# Changing a nanobody one candidate at a time, and asking why each change matters

The target is a DNA-binding transcriptional regulator of the Lrp family from Gammaproteobacteria.

Target sequence: MPINLDKTDLAILRALQDDGRMTNAELAEKVHLSPTPCLRRIKRLEQAGVIDHYTAEINRSLVGIEISAFVFVQLQRNSKENAAQFERAVEQLNEVQECFVVTGSYDYMLSVATRNLASYDRFIKEKLGDIETVAKVDTTIVLNQVKSRRQLPL

Starting nanobody, numbered sequentially along the chain: QVQLQESGGGLVQAGGSLRLSCAASRSLDDFNSLNWYRQPPGMQRELVATIINNVAPLYADSVKGRFTISRDRARNTVYLQMNSLKPEDTGVYYCNAWRGKISPKGRKDYWGQGTQVTVSS

Computed backbone of the complex, before any changes:
Amino acid sequence: MPINLDKTDLAILRALQDDGRMTNAELAEKVHLSPTPCLRRIKRLEQAGVIDHYTAEINRSLVGIEISAFVFVQLQRNSKENAAQFERAVEQLNEVQECFVVTGSYDYMLSVATRNLASYDRFIKEKLGDIETVAKVDTTIVLNQVKSRRQLPL
Amino acid sequence: QVQLQESGGGLVQAGGSLRLSCAASRSLDDFNSLNWYRQPPGMQRELVATIINNVAPLYADSVKGRFTISRDRARNTVYLQMNSLKPEDTGVYYCNAWRGKISPKGRKDYWGQGTQVTVSS
Repeated sequence: MPINLDKTDLAILRALQDDGRMTNAELAEKVHLSPTPCLRRIKRLEQAGVIDHYTAEINRSLVGIEISAFVFVQLQRNSKENAAQFERAVEQLNEVQECFVVTGSYDYMLSVATRNLASYDRFIKEKLGDIETVAKVDTTIVLNQVKSRRQLPL
Repeated sequence: QVQLQESGGGLVQAGGSLRLSCAASRSLDDFNSLNWYRQPPGMQRELVATIINNVAPLYADSVKGRFTISRDRARNTVYLQMNSLKPEDTGVYYCNAWRGKISPKGRKDYWGQGTQVTVSS
């Protein structure tokens, strides 16, 4: 069942999307609550799964991740068995950040990150290419990330 | 089948230039990627330059700014312009093309026979 979010809940979510390390006192002040009711709302949002989890966003170039790509995959036969086999294989690939079932000519779209051109080449030709159910791969390399806003438009 | 034939290798002094050519027996548009690899003496083959998904040229860090990959669709030919050559660039250079397809027998990429490039100091 959908959870009912009021204006204050949305303000909390907007603030946390901008700074997940904001203290309860800072957040309460920002949304015009005292600390106790603010904490109660946060806990409720977490327990309901509205706040899914907290994480850090890492600067790719500063940790040596130089290649980003979108990889489109077509399976030899898009059966339940082949899909499950592909998805299990992809779960083992740290280079794959995201894997989407998509509409159109391809079955999946992968978001991929690698250190350099050599590791990208090995990933495509060896790691992804060794997945038996894969029939076709089409790759689009990211040349420039123009916008990187991950926050939902609340 | 696809046949790839390299030419243009040879002996050159450090600081010099060479242009490698790779003639393909099929349209270049049939391939997801068009690649140049090199194998230095006693080392593994390494990707040097690629044109991926039509028009995205990428280079190994060791050759950026010195090498340029290009293609001539009318002649079904891929080029590697190599400038400011260094002794470290010595090796066998291979043309490679990949259709983006994987078969039950493995990957369907195609290799030329290679052309030797030797850079003397």

All structures and binding outcomes here are computer estimates drawn from predicted interfaces; none has been measured in the laboratory.

1. What happens when W98Q/I102F alters two CDR3 residues of the binder? In the baseline, Trp98 packs on the target's Ile124, Lys125 and Val137, while Ile102 packs on Gly129 and Val134 and pairs backbone to backbone with Ala135. Computed binding goes down by a large margin, and the baseline stays. The model gives no reliable pose for the new side chains. A likely factor is that polar Gln98 cannot replace the broad aromatic surface of Trp.

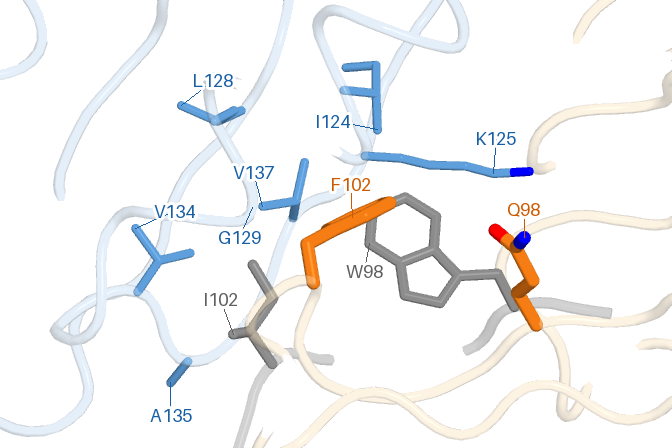
Close-up of W98Q/I102F, with the old side chains gray, the new ones orange and target residues, including Ile124, Lys125, Val134 and Val137, blue. Dashes in these pictures mark polar contacts in a single prediction; the discussion ignores those that don't recur across predictions.

2. Can the binder take Y59R/N96S, one change in CDR2 and one in CDR3? Tyr59 only grazes the target's Leu117, whereas Asn96 hydrogen-bonds to Lys125. Computed binding drops steeply, so the baseline is kept. The new contacts cannot be read with confidence. Ser is shorter than Asn and may not reach Lys125, though the pair does not show which change costs more.

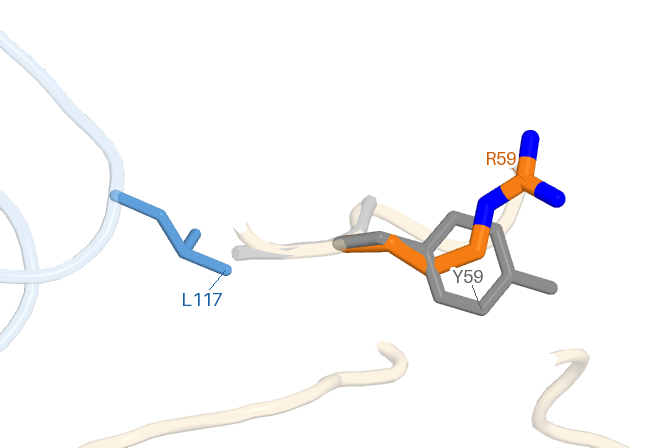
Close-up of Y59R near the target's Leu117.

3. How does CDR3 respond to G100D/I102K, which brings in two charged side chains? Gly100 pairs through its backbone with the target's Val137, and Ile102 has the same Gly129, Val134 and Ala135 contacts as before. Computed binding goes down plainly, and the baseline does not move. No trustworthy placement emerges for either new residue. Charged Lys102 is probably a poor substitute for a greasy side chain that packs against Val134.

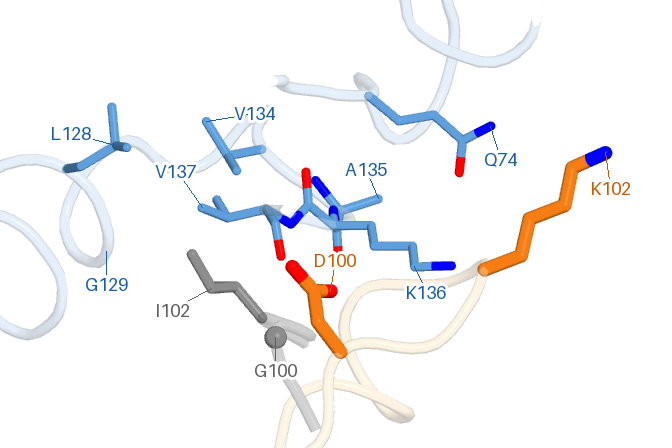
Close-up of G100D/I102K, laid onto the earlier design's pose, with the target's Val134, Ala135, Lys136 and Val137.

4. What if CDR3 carries N96I/P104T? Asn96 supplies the hydrogen bond to the target's Lys125; Pro104 sits at the edge, just within reach of Gln76. The result is a large fall in computed binding, and this candidate is set aside. Its contacts are too uncertain to describe. The side chain of Ile cannot hydrogen-bond, so Lys125 probably loses a partner.

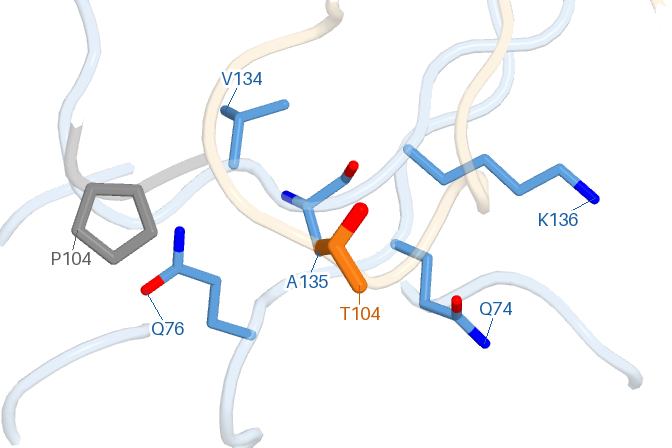
Close-up of P104T, laid onto the earlier design's pose, with the target's Gln76, Val134, Ala135 and Lys136.

5. Does G100M, alone this time, give CDR3 a useful side chain where Gly has none? The baseline's Gly100 offers the target only its backbone pairing with Val137. Computed binding stays about level, and the baseline is retained. Met100 packs on Gly129, Val134, Lys136 and Val137, and the binder's Asn32 gains a hydrogen bond to the backbone of Val137. In exchange, Tyr37 loses its packing on Asp121, and Ile102 its packing on Gly129 and Val134. Gains and losses seem to cancel.

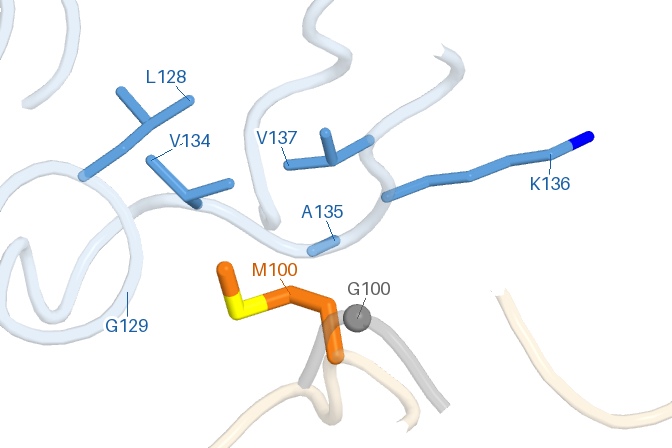
Close-up of G100M, with the old binder laid onto the new pose, beside the target's Gly129, Val134, Lys136 and Val137.

6. Can a smaller residue stand in for Trp98 when the change is W98V/S103Q? Trp98 covers the target's Ile124, Lys125 and Val137; Ser103, also in CDR3, lies close to Gln76 without really engaging it. Computed binding falls far, and the baseline holds. The model is unsure where the new side chains go. Val is hydrophobic but much smaller than Trp and not aromatic, so it probably leaves part of that surface uncovered.

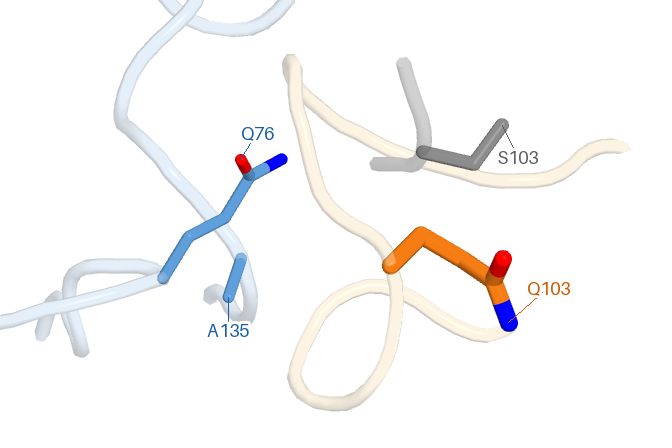
Close-up of S103Q, laid onto the earlier design's pose, with the target's Gln76 and Ala135.

7. Is there room for a large aromatic in CDR1, as in N35W? Asn35 makes only marginal contact with the target's Lys125. Computed binding is essentially unchanged, so the baseline remains. Trp35 packs on Asp121 and Lys125, and the binder's Ala56 reaches Leu143. Meanwhile Leu47 gives up its packing on Asp121, and Ile102 its packing on Val134. The new aromatic surface appears to be paid for by losses nearby.

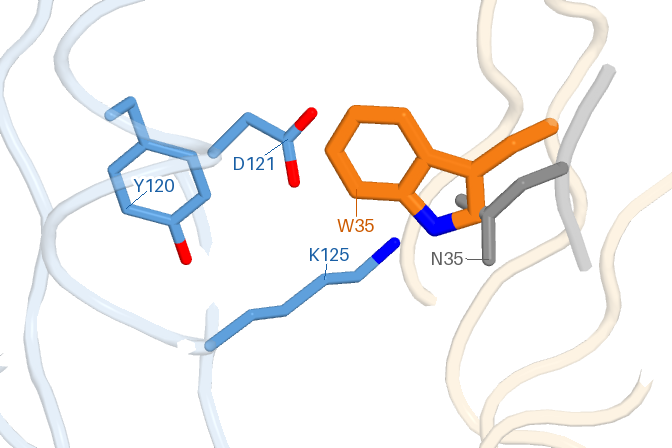
Close-up of N35W with the target's Tyr120, Asp121 and Lys125.

8. What does I52L/I102S do to two hydrophobic positions at once? Ile52, in CDR2, packs on the target's Ile141, and Ile102, in CDR3, on Gly129 and Val134. Computed binding goes sharply down, leaving the baseline in place. The new arrangement is not predicted clearly. Ser is small and polar, so it probably cannot restore the hydrophobic packing of Ile102; the share owed to Leu52 is unknown.

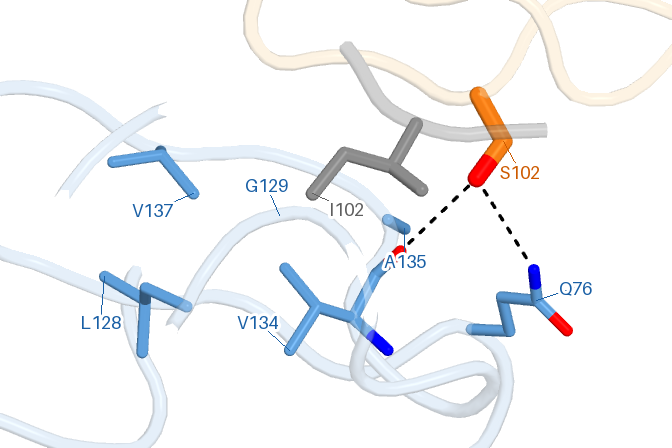
Close-up of I102S with the target's Gln76, Leu128, Gly129, Val134, Ala135 and Val137.

9. How does the binder fare with N35F/S103L, which adds hydrophobic bulk in CDR1 and CDR3? Neither old residue does much: Asn35 lies near the target's Lys125 and Ser103 near Gln76. Even so, computed binding takes a large step down, and the baseline carries on. No dependable contacts are available for Phe35 or Leu103, and the old ones do not explain the size of the loss. Since Trp alone is tolerated at 35, bulk there is not an obvious culprit.

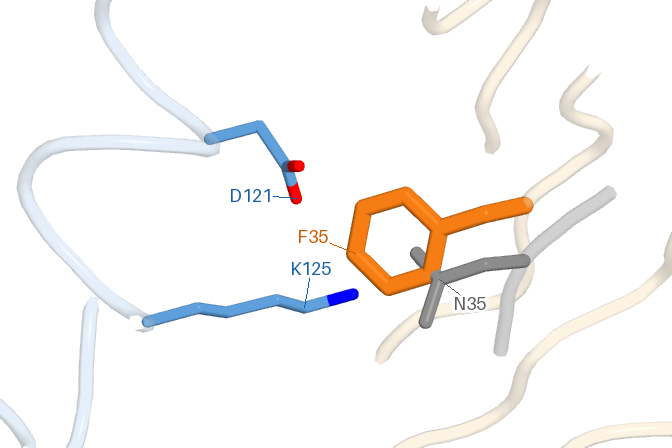
Close-up of N35F with the target's Asp121 and Lys125.

10. What follows from G100A/D109R in CDR3? Gly100 has its backbone pairing with the target's Val137, and Asp109 forms a salt bridge with Lys125. Computed binding drops heavily, and the candidate goes no further. The pose is too uncertain to interpret directly. Arg109 would place a positive charge where a negative one had met Lys125, so repulsion is a probable contributor.

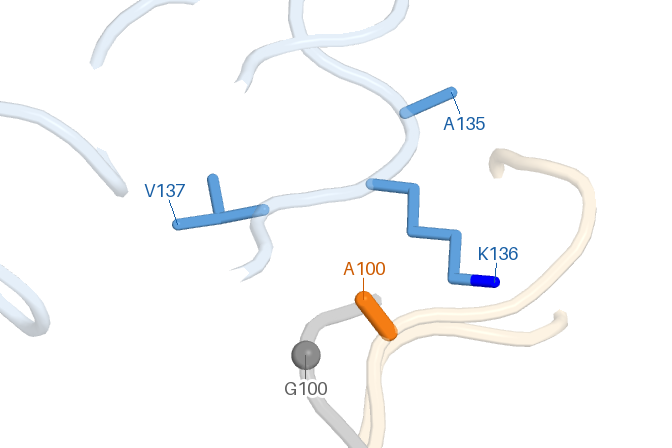
Close-up of G100A, laid onto the earlier design's pose, with the target's Ala135, Lys136 and Val137.

11. Do the lightly used positions leave freedom for Y59P/P104L? Tyr59 in CDR2 only brushes the target's Leu117, and Pro104 in CDR3 only brushes Gln76. Computed binding nonetheless goes down, by a plain rather than a large amount, and the baseline stays. The model does not settle the new contacts, and the old ones are too slight to account for the fall.

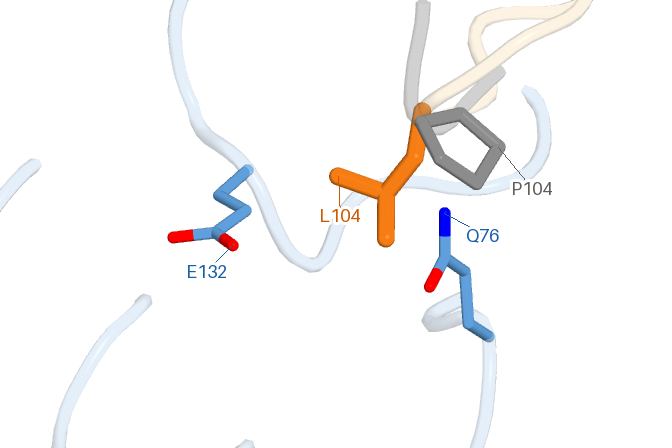
Close-up of P104L with the target's Gln76 and Glu132.

12. Can N53S/G100Q preserve the polar contacts of CDR2 and CDR3? Asn53 hydrogen-bonds to the target's Thr140 and to the backbone of Thr139, while Gly100 pairs with Val137. Computed binding falls a long way, and the baseline is untouched. Nothing firm can be said about the new contacts. Ser is shorter than Asn and may miss those partners, but Gln100 could equally be responsible.

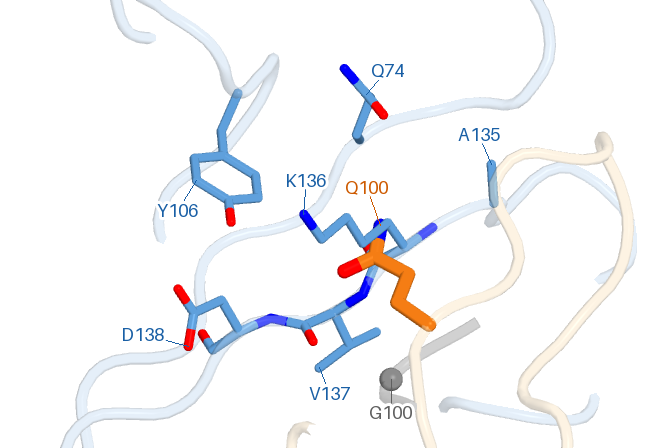
Close-up of G100Q, laid onto the earlier design's pose, with the target's Ala135, Lys136, Val137 and Asp138.

13. What changes when K101Y/R107Y replaces two positive residues of CDR3 with Tyr? Lys101 lies loosely beside the target's Ala135 and Lys136, and Arg107 packs on Lys125. Computed binding goes up, and this candidate becomes the baseline. Tyr101 packs on Lys136, and Tyr107 on Ile124 and Lys125. Ser103 now hydrogen-bonds to Gln76 and pairs through its backbone with Ala135, although Trp98 loses its packing on Lys125 and Asp109 its salt bridge there. Removing positive charge that faced target lysines probably helps.

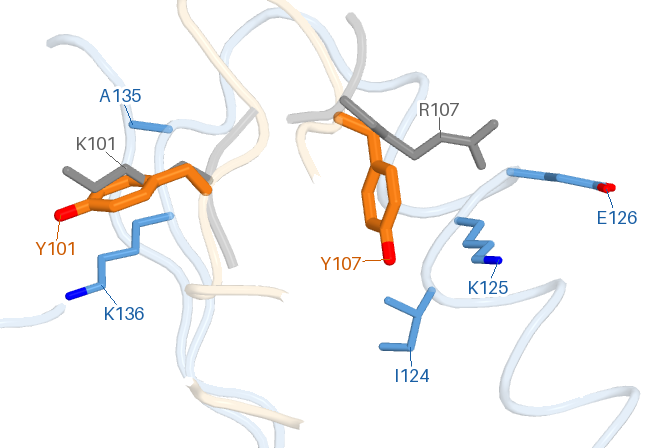
Close-up of K101Y/R107Y with the target's Ile124, Lys125, Ala135 and Lys136.

14. Will the new baseline accept I52L/S103T, two modest swaps? Ile52 now packs on the target's Tyr120, Thr139 and Ile141. Ser103 engages Gln76 and Ala135 and hydrogen-bonds to the backbone of Glu132 and Val134. Computed binding goes down, so the baseline keeps both old residues. Leu52 holds only Ile141, and Thr103 merely skims Gln76, while Asp109 regains its salt bridge with Lys125. Thinner contact fits the drop, but does not divide it between the two changes.

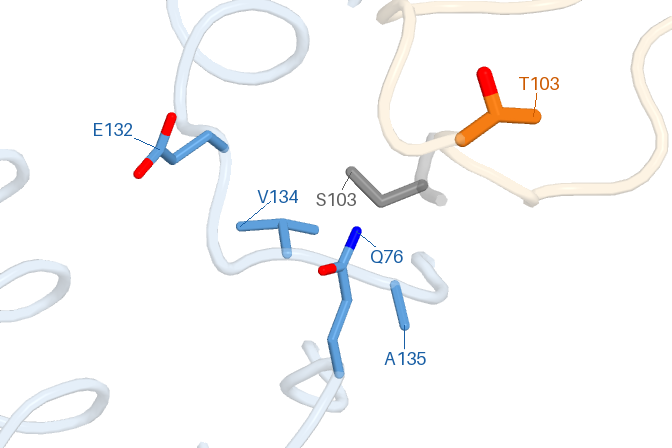
Close-up of S103T with the target's Gln76, Glu132, Val134 and Ala135.

15. Can P57I matter when Pro57, in CDR2, has no lasting contact with the target? Computed binding goes up, and Ile57 joins the baseline. Ile57 does not touch the target steadily either; instead its neighbor Ala56 now packs on Ile141. Ser103 loses its contacts with Gln76 and its backbone pairing with Ala135, so those are evidently not essential to a good prediction. Any benefit is probably indirect, and the contacts explain it only in part.

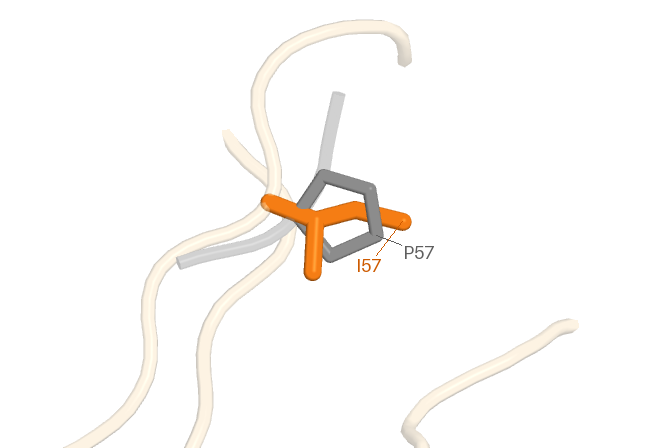
Close-up of P57I, where no target residue is close enough to be drawn.

16. What does I102Y/Y107I do by placing Tyr at one CDR3 position and removing it from another? Ile102 packs on the target's Gly129 and Val134 and pairs with Ala135; Tyr107 packs on Ile124 and Lys125. Computed binding rises again, and the pair enters the baseline. Tyr102 keeps the backbone pairing, packs on Leu128, Gly129, Val134, Ala135 and Val137, and hydrogen-bonds to the backbone of Ile124. Ile107 keeps only Lys125. Tyr's larger, aromatic yet partly polar side chain probably suits position 102.

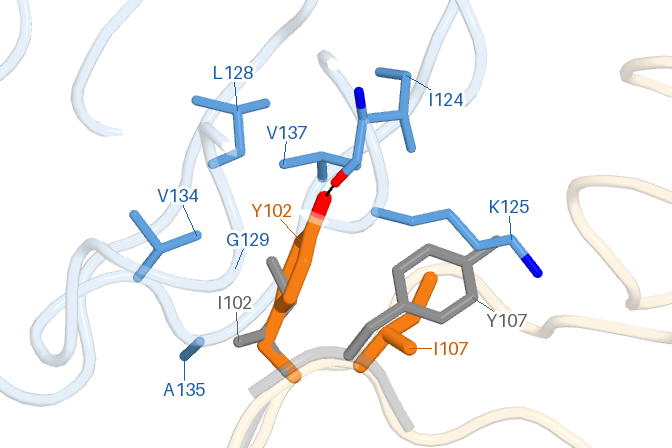
Close-up of I102Y/Y107I with the target's Ile124, Lys125, Leu128, Val134 and Val137.

17. Does G100F/P104G add still more aromatic surface to CDR3 profitably? Gly100 pairs with the target's Val137, and Pro104 lies lightly against Gln76 and Glu132. Computed binding goes far down, and the baseline stands. Phe100 packs on Leu128, Gly129, Val134 and Val137, but its backbone pairing is gone. Asn32 trades Asp138 for the backbone of Val137, Thr50 leaves Leu117, and Trp98 shifts from Val137 to Lys125. The bulk of Phe probably disturbs its neighbors, though Gly104 may contribute.

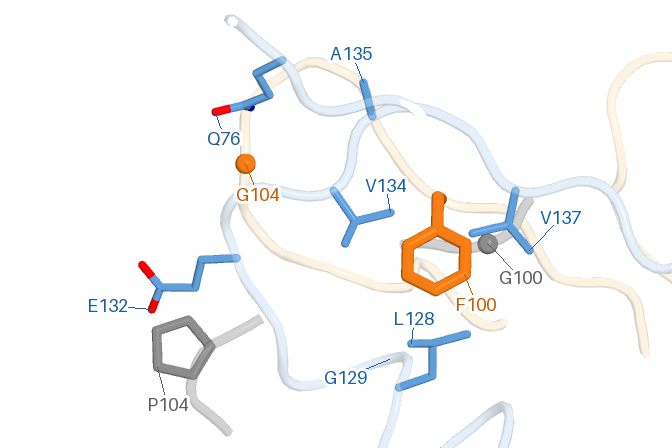
Close-up of G100F/P104G, with the old binder laid onto the new pose, beside the target's Gln76, Leu128, Val134 and Val137.

The best design overall is the baseline after I102Y/Y107I, which also carries K101Y and P57I. Its computed binding is far above that of the starting nanobody.

Final nanobody: QVQLQESGGGLVQAGGSLRLSCAASRSLDDFNSLNWYRQPPGMQRELVATIINNVAILYADSVKGRFTISRDRARNTVYLQMNSLKPEDTGVYYCNAWRGYYSPKGIKDYWGQGTQVTVSS

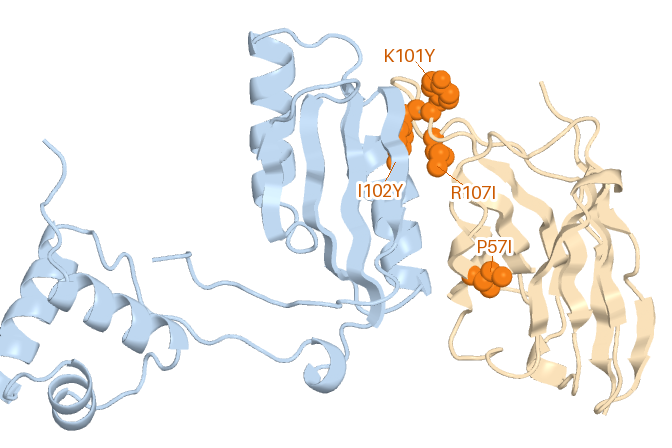
The whole final complex, with the target pale blue, the binder pale orange and the side chains that differ from the start shown as orange spheres.

What does this target want from a binder? The predictions favor hydrophobic side chains at Leu47, Ile52 and Leu58, facing the target's Leu117 and Ile141, and a large aromatic at Trp98, over Ile124 and Val137. Position 102 favors Tyr, which combines packing with a hydrogen bond; Phe, Lys and Ser there all came in pairs that fell.

Around these sit the polar contacts. Asn96 and Tyr37 hydrogen-bond to the target's Lys125, Asp109 forms a salt bridge with it, and Asn32 and Asn53 hydrogen-bond to Asp138. Both changes tried at Asn96 belonged to losing pairs, so keeping it is the cautious choice.

The predictions favor avoiding positive charge toward Lys125 and Lys136: Tyr101 with Tyr or Ile at 107 does better than the original Lys and Arg. They also favor keeping Gly100, since Met alone gains nothing and every other replacement came in a pair that fell. Ile57 helps without touching the target, a reminder that useful positions need not be contacts. Changes at 59, 103 and 104 were only ever tried in losing pairs, so their own effects remain open.